# Side-chain swaps in a minibinder against the response regulator MprA

The starting design was a 70-residue minibinder that laid two helices across MprA, a bacterial response regulator. The effects on binding described here are plausible, but they and the structures behind them were computed, not measured.

Target sequence: MPDDDVLAFADLRMDLATREVTRGARRVELTRTEFTLLEMFLAHPRQVLTREQILKAVWGFDFEPSSNSLDVYVMYLRRKTEAGGEPRLVHTVRGVGYALRAGGEG

Starting binder: SLEKLKKNLEVQFKFFLASVKQVLKSTKGESPEEKKKHIKVHLERAKERIENLLDEFVAEEEKEEKKENQ

Computed backbone of the complex, before any changes:
Amino acid sequence: MPDDDVLAFADLRMDLATREVTRGARRVELTRTEFTLLEMFLAHPRQVLTREQILKAVWGFDFEPSSNSLDVYVMYLRRKTEAGGEPRLVHTVRGVGYALRAGGEG
Amino acid sequence: SLEKLKKNLEVQFKFFLASVKQVLKSTKGESPEEKKKHIKVHLERAKERIENLLDEFVAEEEKEEKKENQ
Repeated sequence: MPDDDVLAFADLRMDLATREVTRGARRVELTRTEFTLLEMFLAHPRQVLTREQILKAVWGFDFEPSSNSLDVYVMYLRRKTEAGGEPRLVHTVRGVGYALRAGGEG
Repeated sequence: SLEKLKKNLEVQFKFFLASVKQVLKSTKGESPEEKKKHIKVHLERAKERIENLLDEFVAEEEKEEKKENQ
């Protein structure tokens, strides 16, 4: 069995006890907000999360960042998790939000 | 406000339950003691998120107290 304290999807792993994040063998360094954003996605694999759901969970209920704050953090998360040339895992669902999906899963 | 804090806490509890659900799916068939160990790790992470939320609440309250005392 893989580590039981680890949230995982495809080759992305997050160890909640040590705070280590890896994409395959490559260590990924995340800020506190980026960590929480990825943690949210890993807790809901393959589920479409609305912008409102993500904003509330990561930035708080009734906290309304600028219209593009979530998009900017998703961009940072993509860059860091794809820095080794790895396939996209955090996918845009236009008009709704974002989803954690492996290639071909849709 | 206290109502905003309450709603933010409710969101964090749902987040905790979602994360526990994922890890417990991967540990089916393990003993109750092993399941408790996993839940404790996820609880510690949720505690961290909630402590950050509470720190922000305290900071906002302290700003309001300084304004009222000036």

On binder helix 1, F15 sat among target E39, M40, A43 and A57, while K4, K7 and N8 met the target's G60–D62 loop. On helix 2, V41 and H42 covered target L16, R45 and R49 formed salt bridges with target E39, and E48 paired with target R19. Each mutant was built on and compared with the working design, meaning the best one so far.

## 1. H38N/R49Y

Predicted binding was reduced by H38N/R49Y. In helix 2, H38 had rested against target D4 and hydrogen-bonded to D5, and R49 had paired with target E39. Asparagine is shorter than histidine and tyrosine has no positive charge, so either swap could have been responsible. The mutant could not be placed reliably on the target, leaving its contacts unknown.

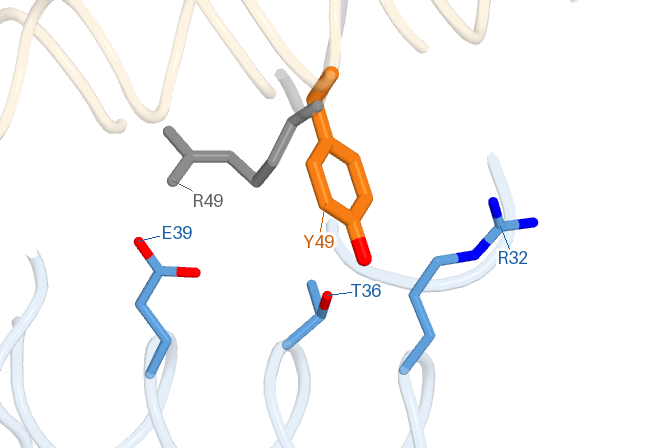
R49Y overlaid on the earlier pose, with the old side chain gray, the new one orange and target R32, T36 and E39 blue. The close-ups each come from a single predicted structure, whose polar contacts are dashed; only those that persist from model to model count as bonds in the text.

## 2. S19I/V23R

The helix 1 pair S19I/V23R reduced predicted binding. Binder S19 had only grazed target L7 and A43, as V23 had target D4. Both swaps added bulk, and the first removed a hydroxyl, but with two changes and no dependable complex, neither could be singled out.

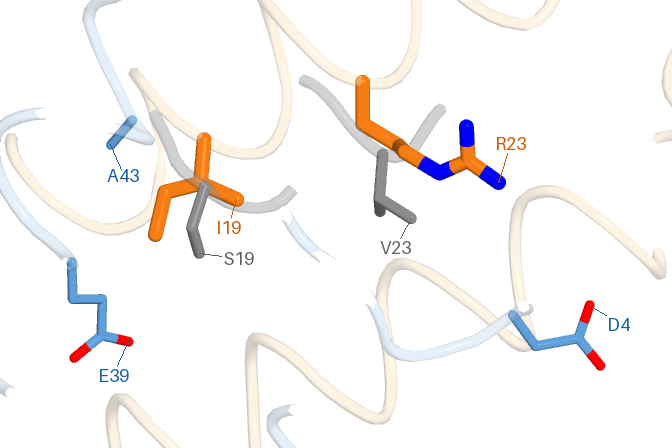
S19I/V23R beside target D4, E39 and A43.

## 3. V11I

With V11I, predicted binding was reduced. This helix 1 valine had leaned on target K56 and A57. Isoleucine is just one carbon larger, which suggests that the site had little spare room, although the new arrangement was uncertain.

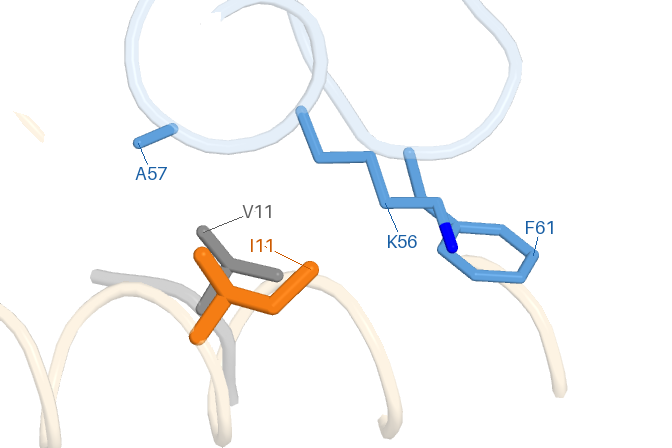
V11I with target K56, A57 and F61.

## 4. F15P

F15P reduced predicted binding. The binder's ring had spanned target E39, M40, A43 and A57, and no convincing complex emerged without it. Proline cannot cover that surface, so lost packing was a likely cause. Lacking a backbone NH, it may also have distorted helix 1.

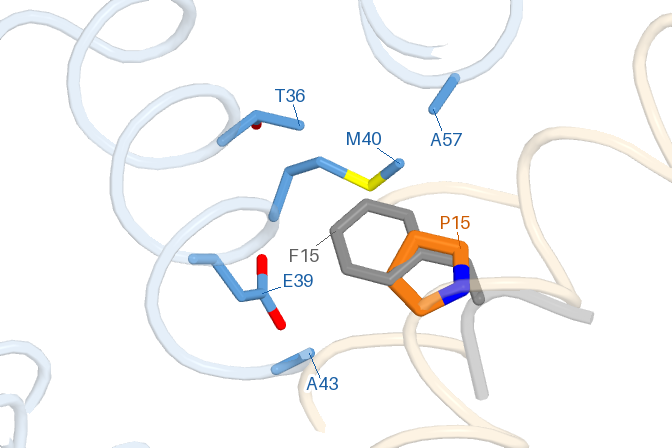
F15P laid onto the earlier pose among target T36, E39, M40, A43 and A57.

## 5. N52T

Predicted binding came out reduced for N52T. The helix 2 asparagine had lain against target R32 and hydrogen-bonded to it. Threonine has less reach and branches close to the backbone, so it may have missed that bond, though the model was too uncertain to tell.

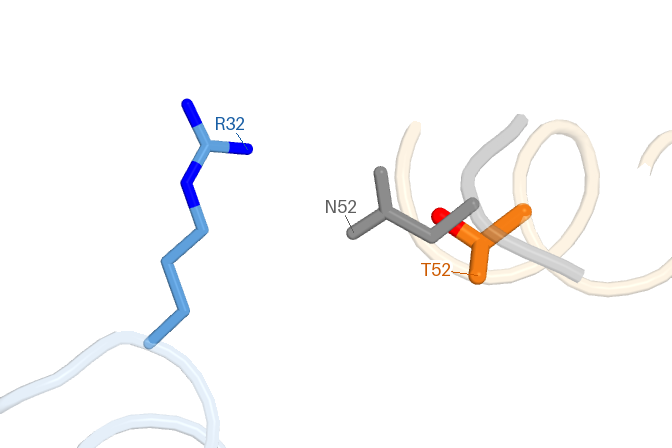
N52T next to target R32.

## 6. V41S

The V41S mutant had reduced predicted binding. From helix 2, the valine had contacted target D5, L16 and A17. No trustworthy placement was found for serine, but a small polar group would probably cover the nonpolar part of this patch poorly.

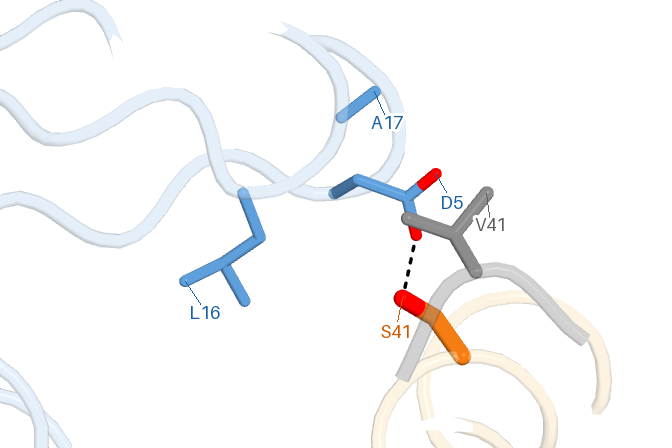
V41S facing target D5, L16 and A17.

## 7. S19A

S19A left predicted binding reduced. The swap removed only a hydroxyl from a binder residue that had brushed target L7 and A43. That hints at a role for polarity, but such light contacts did not explain the result, and the mutant's position was unresolved.

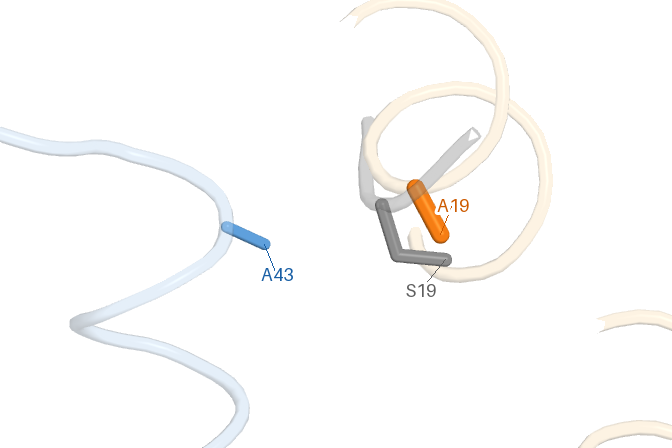
S19A superimposed on the earlier pose near target A43.

## 8. Q12Y

For Q12Y, predicted binding was reduced. The glutamine had reached from helix 1 to hydrogen-bond with the backbone of target A57. A rigid tyrosine ring probably could not put its hydroxyl where the flexible amide had been, although there was no reliable structure to check.

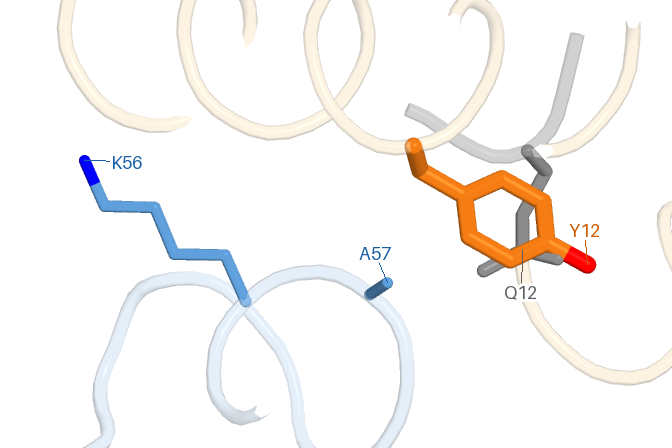
Q12Y alongside target K56 and A57.

## 9. K4Q

Making K4Q reduced predicted binding. Near the start of helix 1, the lysine had lain against target D62. No salt bridge was seen, but removing a positive charge beside an aspartate may have cost some attraction. The mutant's contacts were uncertain, and the start remained the working design.

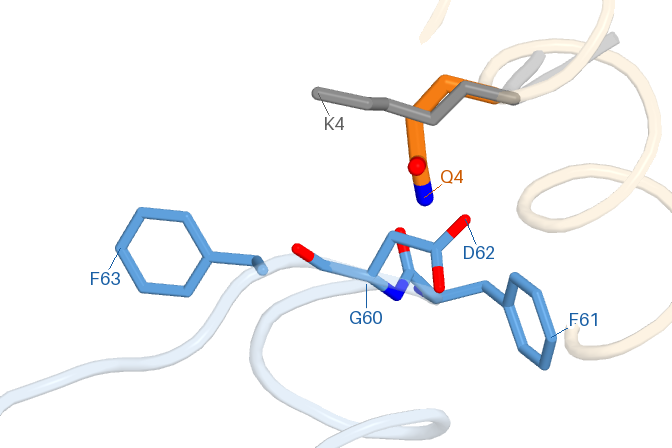
K4Q overlaid on the earlier pose by target G60, F61, D62 and F63.

## 10. E56Q

Predicted binding improved with E56Q, and this mutant became the working design. Neither side chain held a steady contact with the target from this helix 2 position, so contacts did not account for the gain. One possibility is that a neutral amide was easier to accommodate near the target loop carrying D62: it keeps glutamate's shape, sheds the charge and can donate hydrogen bonds.

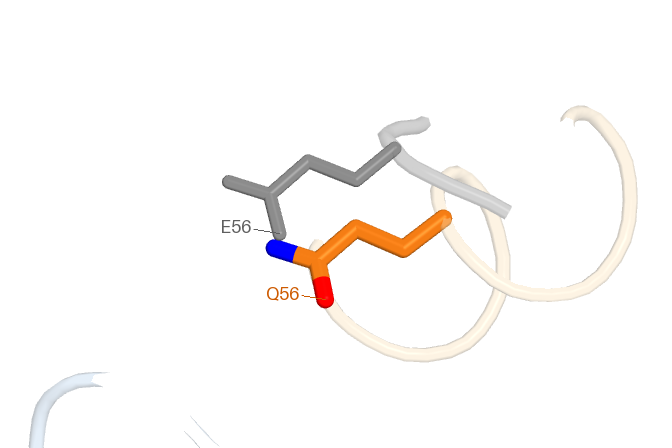
E56Q on the binder, with no target residue close enough to be drawn.

## 11. S26M

S26M sharply reduced predicted binding and was not kept. The helix 1 serine had made no lasting contact with the target, and the mutant could not be positioned with confidence. A long nonpolar side chain might have disturbed the binder's own packing or its approach, but the size of the loss went unexplained.

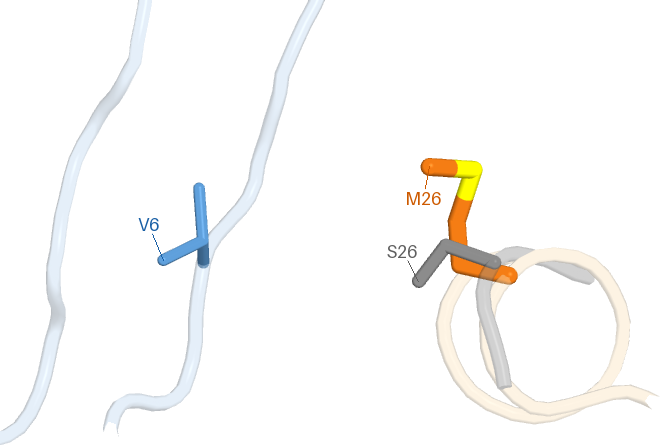
S26M laid onto the earlier pose near target V6.

## 12. K7E

K7E greatly improved predicted binding and joined E56Q in the working design. Binder K7 had touched target F61 at the start but had no steady partner once E56Q was in place. The new glutamate only skimmed target K56.

The larger changes were on helix 2. Binder L53 now rested against target F61, and binder Q56 hydrogen-bonded to the backbone of target W59 and F61. Reversing the charge near the target's K56 may have removed a repulsion and let the binder settle against the adjoining loop.

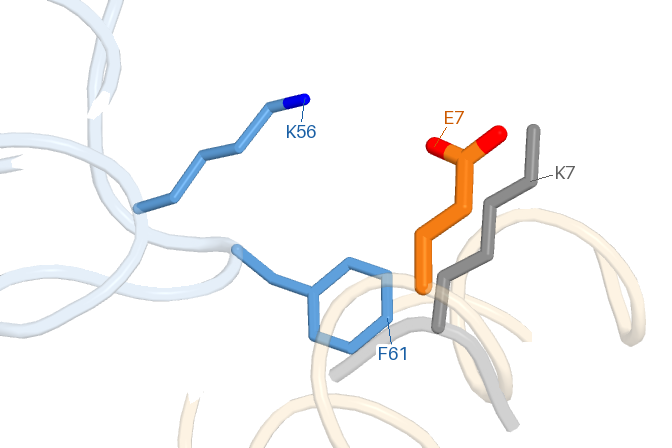
K7E with target K56 and F61.

## 13. E30K/L53V

Together, E30K/L53V improved predicted binding, and both swaps were carried forward. In the binder's loop, E30 had made glancing contact with target P2, whereas K30 found no regular partner. On helix 2, V53 kept the leucine's contact with target F61. Elsewhere, binder N8 regained contact with target G60, and binder E60 came up against target F61.

The lysine may have eased repulsion from the target's acidic N-terminal stretch, or the smaller valine may have let helix 2 sit closer. Neither was tried alone.

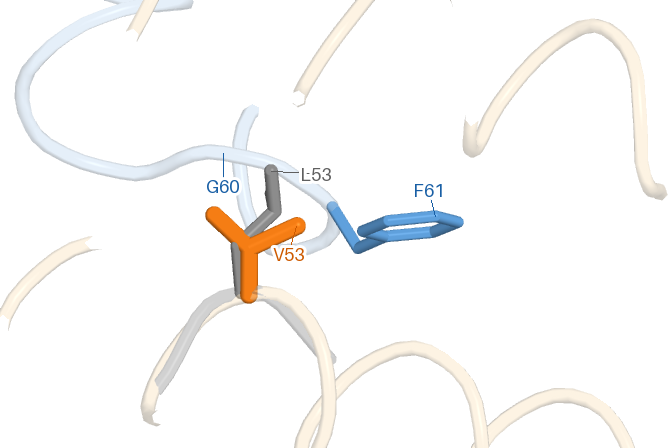
L53V beside target G60 and F61.

## 14. F15E

Predicted binding was greatly reduced by F15E. Binder F15 had still occupied its patch on target E39, M40, A43 and A57. The mutant gave no credible complex, but glutamate would put a negative charge on a largely nonpolar surface beside another acid. As with proline, losing the ring's packing probably mattered.

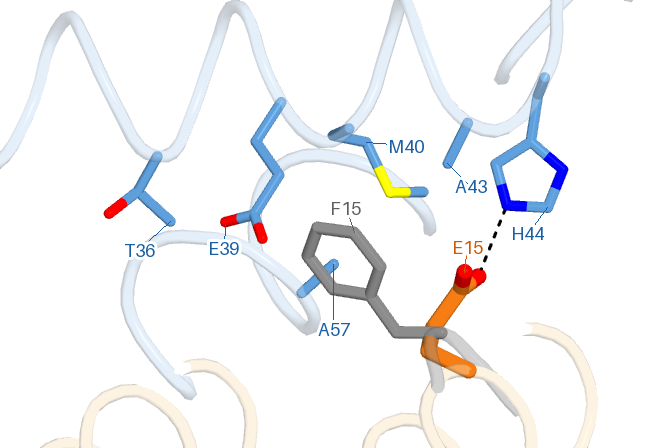
F15E among target T36, E39, M40, A43, H44 and A57.

## 15. S19Y

With S19Y, predicted binding was strongly reduced. The binder's serine had remained just within reach of target L7 and A43. Where tyrosine would sit was unclear, but its ring may have been too large for the gap. Size could not be the whole story, since alanine had also fared worse.

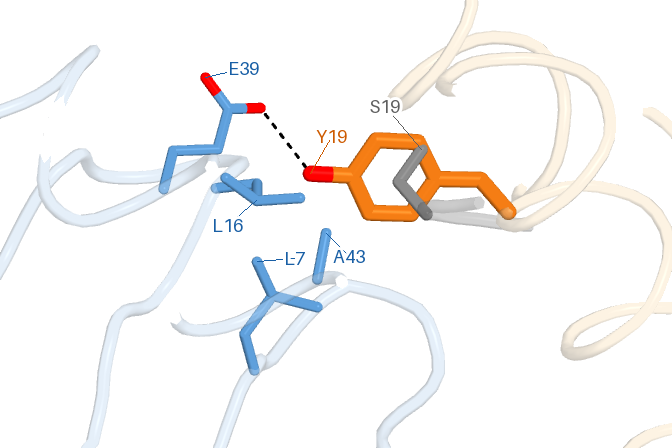
S19Y near target L7, L16, E39 and A43.

## 16. S19Q

S19Q reduced predicted binding by a wide margin. The serine's light touch on target L7 and A43 gave way to an unresolved interface. Glutamine is polar but long, and alanine was small but nonpolar, so this binder position seemed to need both small size and a polar group.

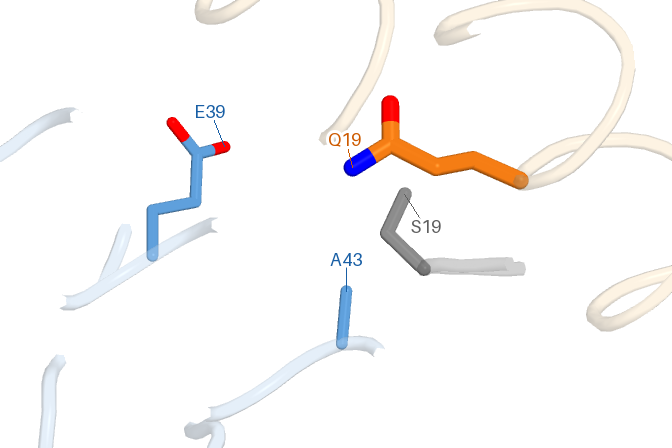
S19Q next to target E39 and A43.

## 17. Q56M

The Q56M mutant showed greatly reduced predicted binding. Binder Q56 had been hydrogen-bonding to target D62 and the backbone of W59 and F61, while lying against G60 and F61. Methionine is similar in length but cannot donate side-chain hydrogen bonds, and neither could the original charged glutamate. The amide therefore probably mattered, although the mutant's own contacts could not be established.

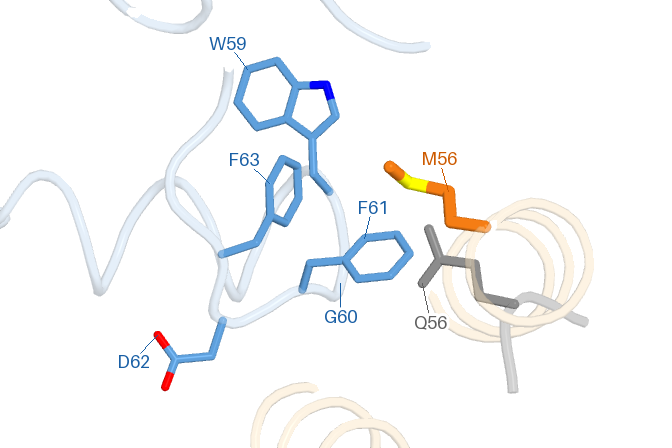
Q56M by target W59, G60, F61, D62 and F63.

## The best design and what MprA wants from a binder

The best design was mutant 13, carrying K7E/E30K/L53V/E56Q. Its predicted binding was greatly improved over the start, and its interface was modelled with confidence.

Final binder: SLEKLKENLEVQFKFFLASVKQVLKSTKGKSPEEKKKHIKVHLERAKERIENVLDQFVAEEEKEEKKENQ

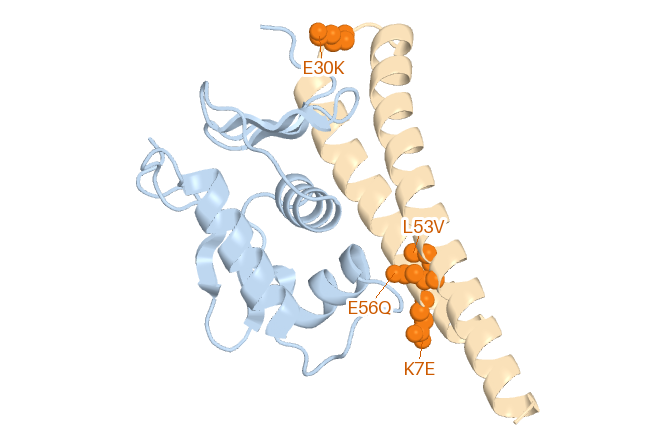
The whole final complex, with the target pale blue, the binder pale orange and the side chains that differ from the start as orange spheres.

The predictions favored nonpolar contacts at three binder positions: phenylalanine at 15 over target M40, A43 and A57, valine at 11 against target K56 and A57, and valine at 41 on target L16 and A17. Around these, binder Q12 bonded to the backbone of target A57 and binder H38 to target D5. Binder R45 and R49 paired with target E39, and binder E48 with target R19 and R32, though no mutant isolated these salt bridges.

At the target's W59–D62 segment, the predictions favored a hydrogen-bonding amide at binder position 56, helped by an acidic residue at 7. Binder K4, L5, N8, V53, F57 and E60 gathered around target F61.

They disfavored proline or a negative charge at binder position 15, extra bulk at 11, a small polar residue at 41, and the swaps tried at K4, Q12, N52 and Q56. They also favored keeping the binder's serines at 19 and 26, where having few contacts did not make a position safe to change.